# Mutating a nanobody against CutA

The target is the divalent-cation tolerance protein CutA from Sphingomonas sp. Leaf33.

Target sequence: MATIALVHVTFADAAEAERIGSTMIAERLAACVAIHPPCRSIYRWAGKVERGQEVPATFKTAGMRAERLRAAILRLHSFELPVIETVIAEVDAAVERWVGEAIS

Starting nanobody, numbered sequentially along the chain: QVQLVESGGGLVQAGGSLRLSCAASGIDARIYLMAWYRQDPGKQRALVARILDEEFTTYDDSVKGRFTISRDNAKNTVHLQMNSLKPEDTAVYYCNAFLIKDLEDYWGQGTQVTVSS

Computed backbone of the complex, before any changes:
Amino acid sequence: MATIALVHVTFADAAEAERIGSTMIAERLAACVAIHPPCRSIYRWAGKVERGQEVPATFKTAGMRAERLRAAILRLHSFELPVIETVIAEVDAAVERWVGEAIS
Amino acid sequence: QVQLVESGGGLVQAGGSLRLSCAASGIDARIYLMAWYRQDPGKQRALVARILDEEFTTYDDSVKGRFTISRDNAKNTVHLQMNSLKPEDTAVYYCNAFLIKDLEDYWGQGTQVTVSS
């Protein structure tokens, strides 16, 4: 069983998700990105409970590329403190190969 | 090699305008973020504005509505139009290019902006 990295992040809106997402693919930092429908977010910030809308996205990349992808997303992100999560996932060897080729 | 050359700084009276320019060379076909930072006397560099393209820009709150960042990809230049200048805008302004894939920052030499009352 082979592995890839899933990088999860939410963006302020769909335009940001599209621009940052397409840039990560174009620069071969990720093989693909799934941009999800907007979600409601409820969070504590600066001593207050805030409510808003965010756009979740999931990038797929190789395990050894995940830190570079995270750092690039962080640099471009509009939030002061974006939460960027990396999860290692088991996949078929063919999927791992495809991901590796897409980011080579 | 990557080189950034700033121009356009100088002395201006409060309420006036300046246009900073930065020419980038040696980057080739890579995607990069361009930015202007400034360093107030005795302080660290701080982001003023950044641009990936015309639809992806960010401004420090203190300059919103007064400064405009723009970019000409054909000439690999970035500009900062600074209007309604205040004495608080006095600083050395630095051009920055961030090569996204490489996670590498490049800096110009800086250009002095001085705003007198």
């Amino acid at each position: 069983m082979a592995t890839i990295a899933l990088v999860h992040v939410t963006f302020a809106d769909a335009a940001e998700a599209e621009r940052i997402g397409s840039t990560m693919i174009a620069e071969r930092l990720a093989a693909c990105v799934a941009i999800h429908p907007p979600c409601r977010s409820i969070y504590r910030w600066a001593g207050k409970v805030e409510r808003g809308q965010e756009v979740p996205a999931t990038f797929k990349t190789a395990g050894m590329r995940a830190e570079r992808l995270r750092a690039a997303i962080l640099r471009l992100h509009s939030f002061e403190l974006p939460v960027i999560e990396t999860v290692i996932a088991e996949v078929d060897a063919a999927v791992e190969r495809w991901v590796g080729e897409a980011i080579s | 090699q990557v080189q950034l050359v700033e121009s356009g700084g100088g002395l201006v009276q409060a309420g006036g305008s300046l246009r900073l320019s930065c020419a980038a060379s040696g980057i080739d076909a890579r995607i990069y973020l361009m930015a202007w930072y400034r360093q107030d006397p005795g302080k660290q560099r701080a982001l003023v504005a950044r641009i990936l393209d015309e639809e992806f820009t960010t401004y420090d709150d203190s300059v919103k509505g007064r400064f405009t960042i723009s970019r000409d990809n054909a000439k690999n230049t970035v500009h900062l139009q600074m209007n309604s200048l205040k004495p608080e805008d006095t600083a050395v302004y630095y051009c920055n290019a961030f090569l996204i894939k490489d996670l590498e920052d490049y800096w110009g030499q800086g250009t002095q902006v001085t705003v007198s009352s």

All structures and outcomes described here are computed predictions, not experimental measurements.

## Trial 1: F56A, I100V, K101A

The variant carrying F56A in CDR2 and I100V and K101A in CDR3 is predicted to bind worse than the starting design. F56 lies across the target's E16, R19 and I20, while alanine reaches only R19. V100 keeps target L76 and adds E27, and A101 retains the lysine's contacts, including a backbone hydrogen bond to target R68. Lost hydrophobic surface may matter, but the mutations cannot be separated.

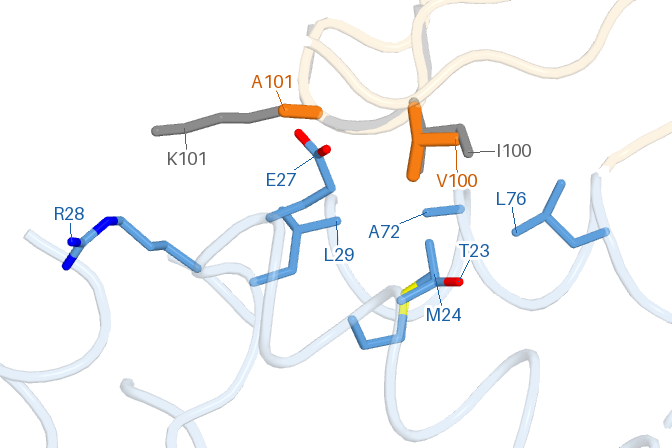
I100V and K101A near target E27, A72 and L76, with old side chains gray, new ones orange and target residues blue. These views use one predicted model apiece and draw its polar contacts as dashes; only those that persist from model to model count as bonds in the text.

## Trial 2: R50K, F56W, D105E

Compared with the starting design, the binder carrying R50K, F56W and D105E shows a large predicted loss of affinity. R50, in CDR2, hydrogen-bonds to the target backbone at R75, L76 and H77. Lysine loses L76, plausibly because an amine cannot span what a guanidinium can. W56 gives up target I20, while E105 in CDR3 preserves the salt bridge to target R75.

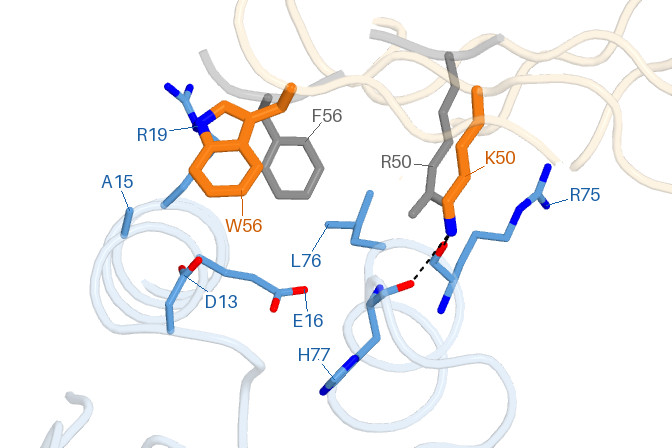
F56W and R50K with target E16, R19, R75, L76 and H77.

## Trial 3: Y32N, F56A

The predicted effect of Y32N and F56A on binding is positive. In CDR1, Y32 has no lasting contact, whereas asparagine hydrogen-bonds to target E27, a natural partner for an amide. A56 again reaches only target R19, and the binder's I100 picks up target A72. The aromatic ring at 56 is apparently dispensable in this combination. Both mutations carry forward.

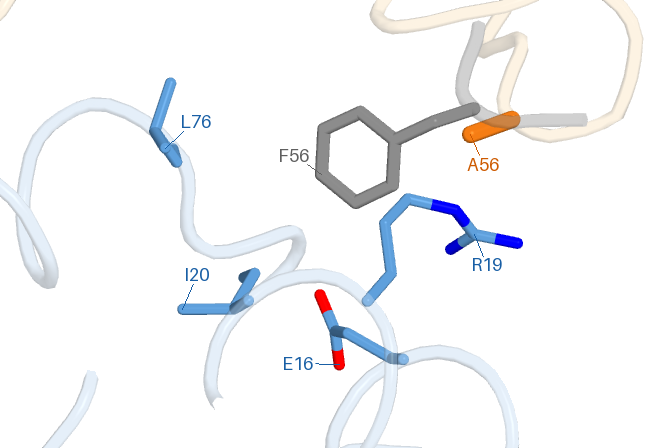
F56A beside target E16, R19 and I20.

## Trial 4: A56V, T57I, T58N

The A56V, T57I, T58N variant, altered throughout in CDR2, is predicted to bind better than the best design so far. Valine extends the contact from target R19 to A15 and E16, and the binder's L52 now meets target I20. Position 57 stays uninvolved, and N58 only grazes target S78. A compact branched side chain fitting against the helix is the likeliest explanation, though it is not tested alone. All three are kept.

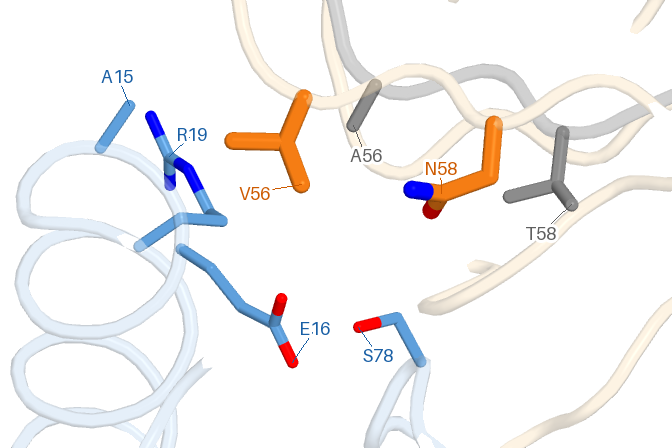
A56V and T58N with target A15, E16, R19 and S78.

## Trial 5: R30I, F98M

Against the best design so far, R30I with F98M brings a large drop in predicted affinity. Isoleucine removes a CDR1 charge that sits near the like-charged target R19, but makes no contact itself. In CDR3, M98 meets target R75 and L76 as phenylalanine does, yet the binder's N32 loses its hydrogen bond and L33 loses target L76. A flexible chain may support this region less well than a ring.

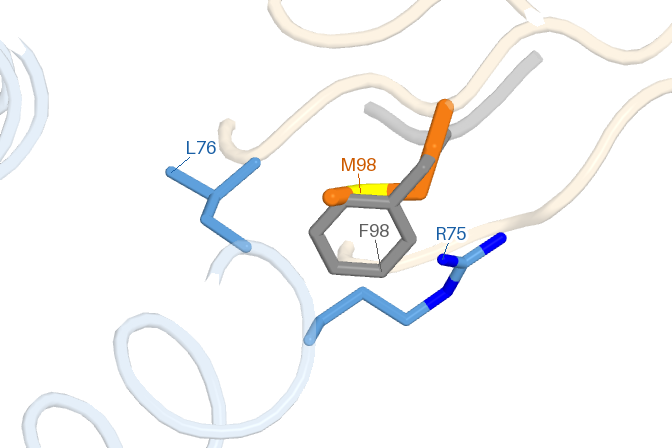
F98M against target R75 and L76.

## Trial 6: L52K, D105Y

The modelled effect of L52K and D105Y is strongly negative. The complex cannot be placed reliably, so only the old contacts guide us. L52 rests against target R19 and I20, where lysine would bring positive charge up to an arginine. Tyrosine cannot replace the salt bridge from D105 to target R75.

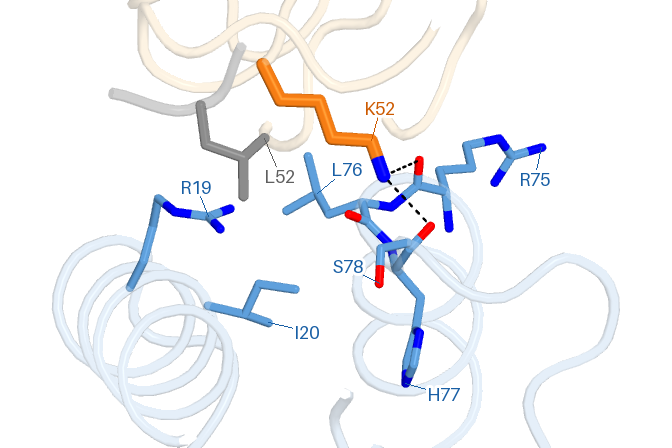
L52K near target R19 and I20.

## Trial 7: L33F, D53E, I100F

The L33F, D53E, I100F variant is expected to bind far worse, and its position on the target is uncertain. L33 in CDR1 normally contacts target L76, and I100 lies against target E27 and A72, so two new rings could crowd that surface. Glutamate also lengthens the CDR2 side chain that forms a salt bridge with target R19.

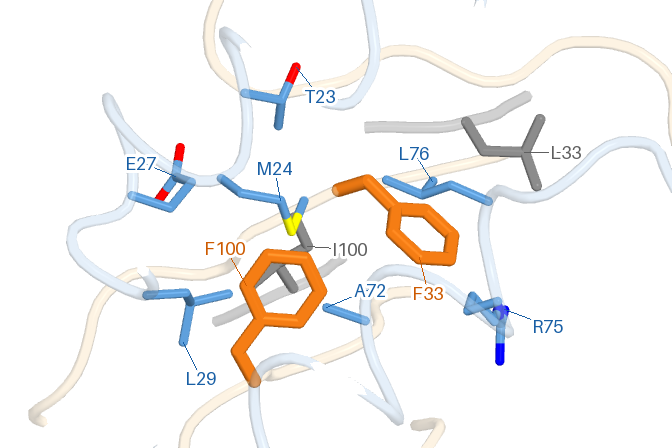
I100F and L33F near target E27, A72 and L76.

## Trial 8: L52E, L103M, D105P

Relative to the best design so far, the binder with L52E, L103M and D105P loses much of its predicted affinity. No dependable arrangement emerges. Glutamate would put a charge beside the target's hydrophobic I20, and proline removes the acid that pairs with target R75. Methionine is a milder change for L103, the CDR3 residue covering target R68, A71 and A72, but its share is unknown.

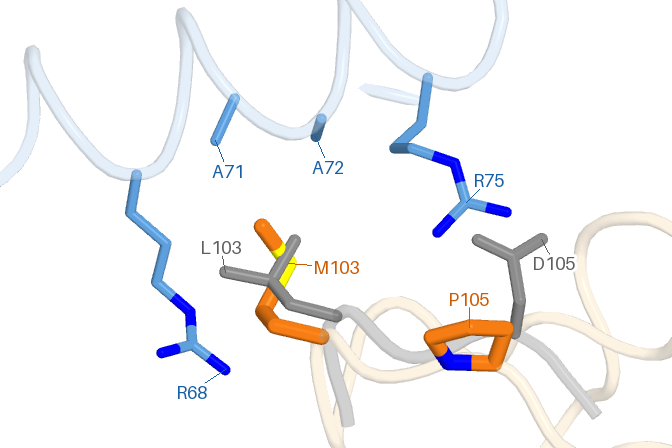
L103M and D105P with target R68, A71, A72 and R75.

## Trial 9: R50Q, F98T

The computed effect of R50Q and F98T is strongly negative. Q50 merely brushes target R75 and loses arginine's hydrogen bonds to the backbone of target L76 and H77. T98 hydrogen-bonds to target R75 but no longer covers L76. The binder's R30 gains a salt bridge to target E27, but these new polar contacts seem a poor exchange.

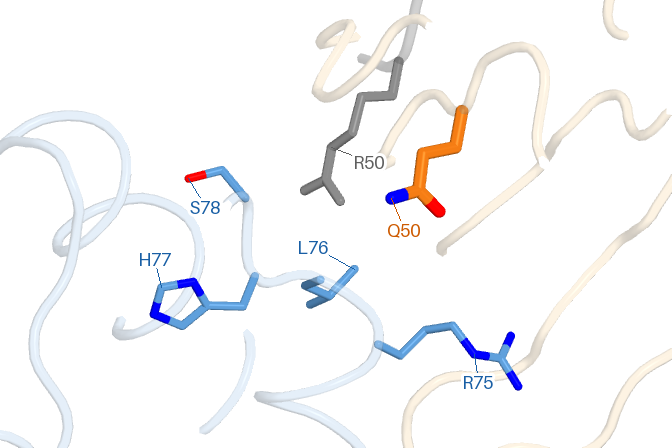
R50Q beside target R75, L76, H77 and S78.

## Trial 10: V56D, N58T, I100Q

The V56D, N58T, I100Q variant is predicted to bind far worse, with no trustworthy model of the complex. Aspartate would put negative charge near target E16, where valine sits, and glutamine makes the hydrophobic contact with target A72 more polar. Either could hurt. N58T simply restores the original residue at a marginal position.

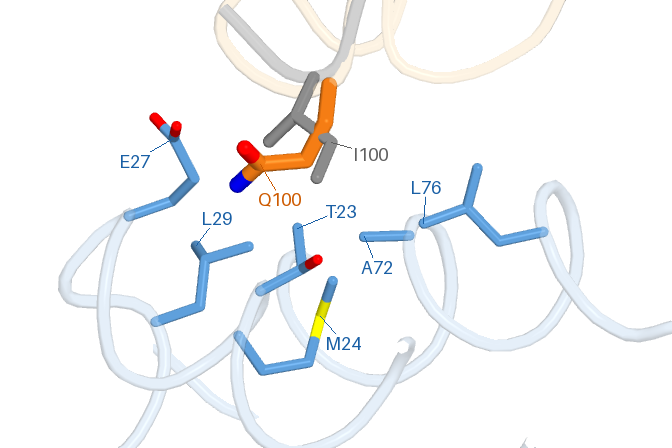
I100Q near target M24, E27, A72 and L76.

## Trial 11: R30P, I100V

Compared with the best design so far, the binder carrying R30P and I100V gains predicted affinity. Proline removes the positive charge near target R19 and lightly touches E27. V100 trades isoleucine's contacts with target A72 and R68 for M24 and L76, keeping E27. The gain comes despite losing the binder's N32 hydrogen bond.

Less repulsion and a better hydrophobic fit are both plausible. Still, I100V and removal of the R30 charge each appeared in an earlier losing variant, so context matters. Both mutations carry forward.

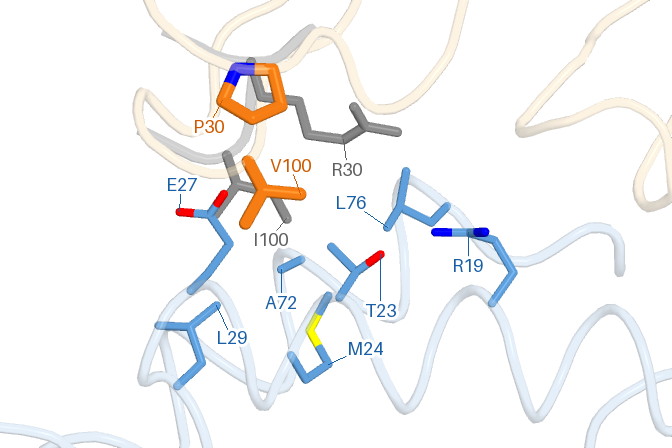
I100V and R30P with target R19, M24, E27 and L76.

## Trial 12: D53I, L103W

The predicted effect of D53I and L103W is strongly negative. Isoleucine forfeits the salt bridge to target R19, and the neighboring binder residue L52 comes away from R19 and I20. W103 keeps target R68 but loses A71 and A72, suggesting that the indole is too bulky to settle where leucine does.

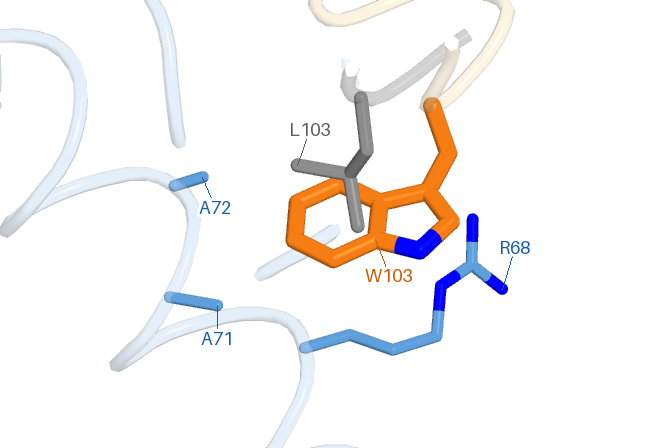
L103W beside target R68, A71 and A72.

## Trial 13: R50H, D102S

The R50H, D102S variant is modelled as binding far worse. Histidine only skims target L76, H77 and S78, without arginine's backbone hydrogen bonds. In CDR3, position 102 grazes target R68 as either aspartate or serine. Suspicion therefore falls mainly on losing R50, though D102S also removes a charge.

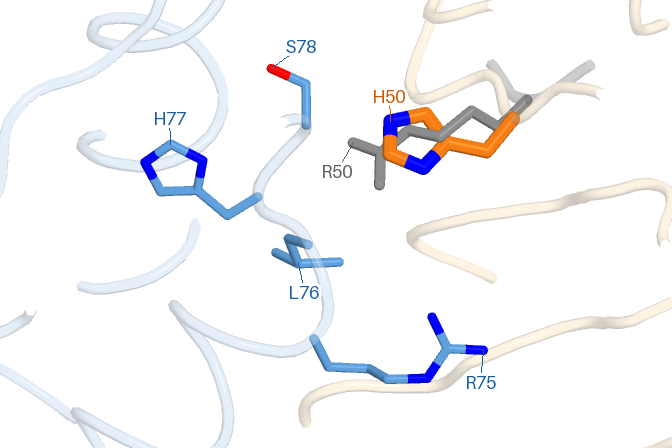
R50H near target L76, H77 and S78.

## Trial 14: L33M, R50P, V56K

Against the best design so far, the binder with L33M, R50P and V56K shows a steep fall in predicted affinity. M33 sits more firmly on target L76, but P50 has no hydrogen-bond donor and disengages. K56 leaves target A15 and E16 and hardly meets R19, while the binder's D53 loses its salt bridge. Weakened CDR2 contacts probably outweigh the gains in CDR1.

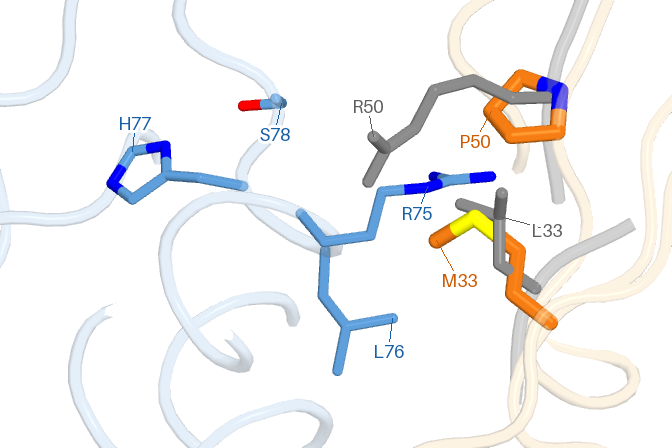
R50P and L33M with target R75, L76 and H77.

## Trial 15: L52N, D102Y, D105E

The expected effect of L52N, D102Y and D105E is strongly negative. Asparagine loses target I20 and keeps only a faint contact with R19, which now pairs with the binder's E54 instead of D53. Y102 contributes no contact. E105 retains the salt bridge to target R75 but lies less closely against it. Losing leucine's nonpolar surface may be what unsettles CDR2.

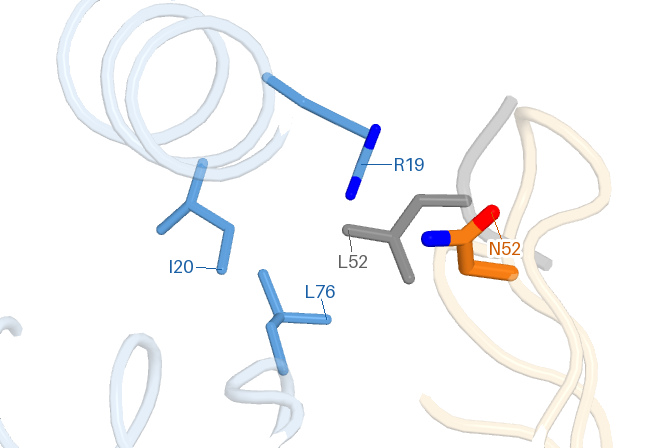
L52N beside target R19 and I20.

## Trial 16: P30H, D53Q

The P30H, D53Q variant is predicted to bind far worse. H30 loses proline's light touch on target E27, and the neutral Q53 hydrogen-bonds to target T23 instead of pairing with R19. The binder's E55 takes over that salt bridge, but L52 and V56 lose hydrophobic contacts. It seems to matter which acid holds the target's R19.

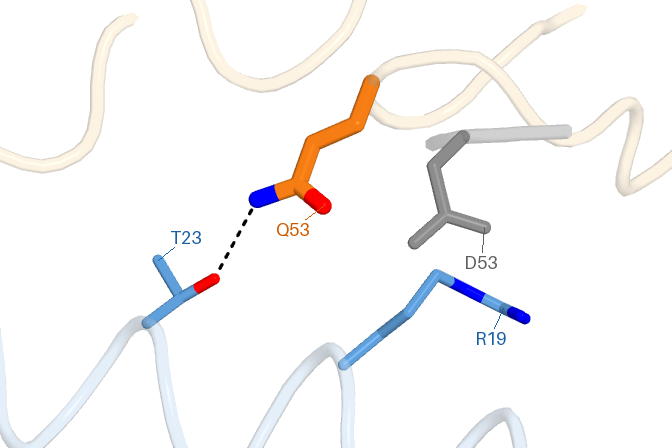
D53Q with target R19 and T23.

## Trial 17: N32S, D53E, F98W

Compared with the best design so far, the binder carrying N32S, D53E and F98W suffers a large predicted loss of affinity. S32 gives up asparagine's slight contacts, while W98 adds target A72 to R75 and L76. E53 keeps the charge yet misses target R19, and the binder's L52 also disengages. Aspartate's shorter reach may be important, although the larger ring could also shift the binder.

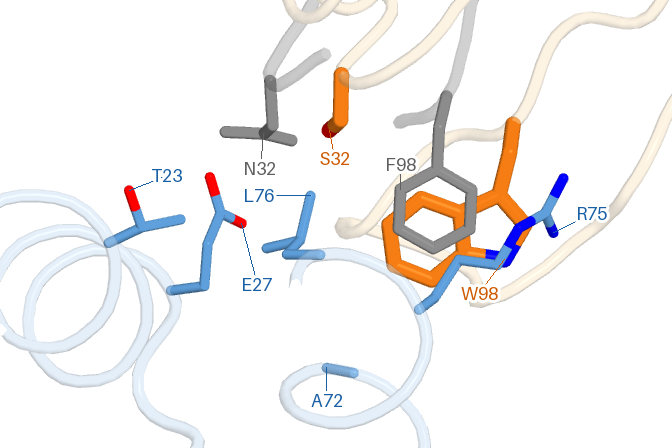
F98W and N32S with target T23, E27, A72, R75 and L76.

## Trial 18: N32D, L52P

The predicted effect of N32D and L52P is strongly negative. D32 loses its light contact with target E27, as might be expected of two acids. P52 keeps target R19 but not I20, and the binder's D53 salt bridge breaks. Proline may both cover too little surface and distort the loop.

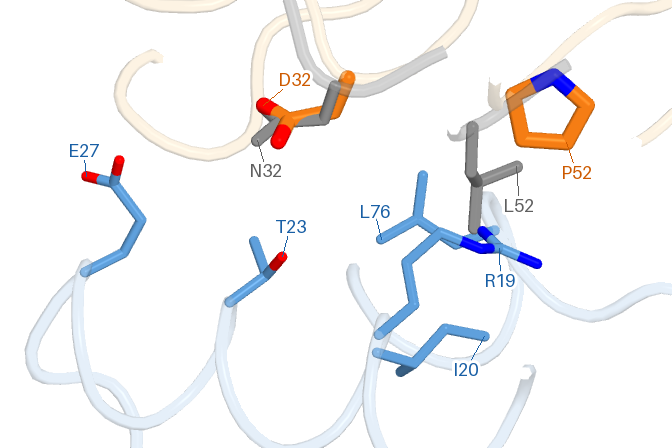
L52P and N32D with target R19, I20 and E27.

## The best design and what CutA asks of a binder

The best design overall comes from trial 11 and differs from the start by R30P, Y32N, F56V, T57I, T58N and I100V. It is predicted to bind far better than the starting nanobody, with a confidently modelled interface.

Final sequence: QVQLVESGGGLVQAGGSLRLSCAASGIDAPINLMAWYRQDPGKQRALVARILDEEVINYDDSVKGRFTISRDNAKNTVHLQMNSLKPEDTAVYYCNAFLVKDLEDYWGQGTQVTVSS

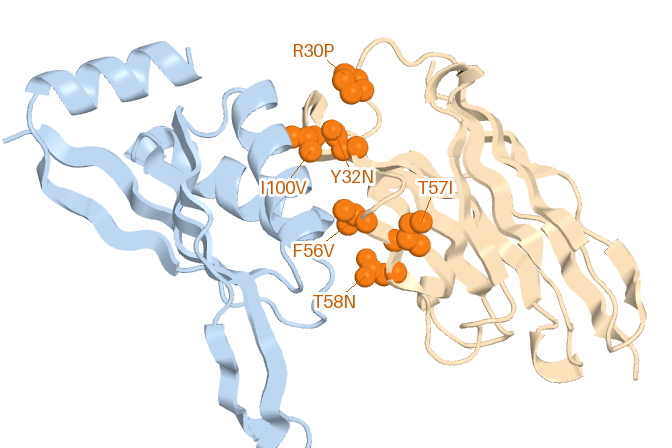
The final complex, with the target pale blue, the binder pale orange and side chains that differ from the start as orange spheres.

The predictions favor a binder that holds two target arginines with aspartates: D53 against R19, and D105 against R75, which also hydrogen-bonds to the binder's N96. They also favor arginine at binder position 50, bonding to the backbone of the target's L76–H77 loop despite the nearby charge of R75. Every variant replacing R50, L52, D53, F98, L103 or D105 fares far worse, even with the charge conserved, though none of these changes is tested alone.

Around those polar anchors, the models prefer hydrophobic side chains of moderate size. In CDR2, L52 covers target R19 and I20, and V56 covers A15, E16 and R19. In CDR3, F98 lies on target R75 and L76, V100 on M24, E27 and L76, and L103 on R68, A71 and A72, while the backbone of K101 bonds to R68.

The predictions argue against polar or charged residues at binder positions 52, 56 and 100, large rings at 100 and 103, and probably positive charge near target R19. An extra contact is unlikely to help if it comes at the cost of the CDR2 anchors.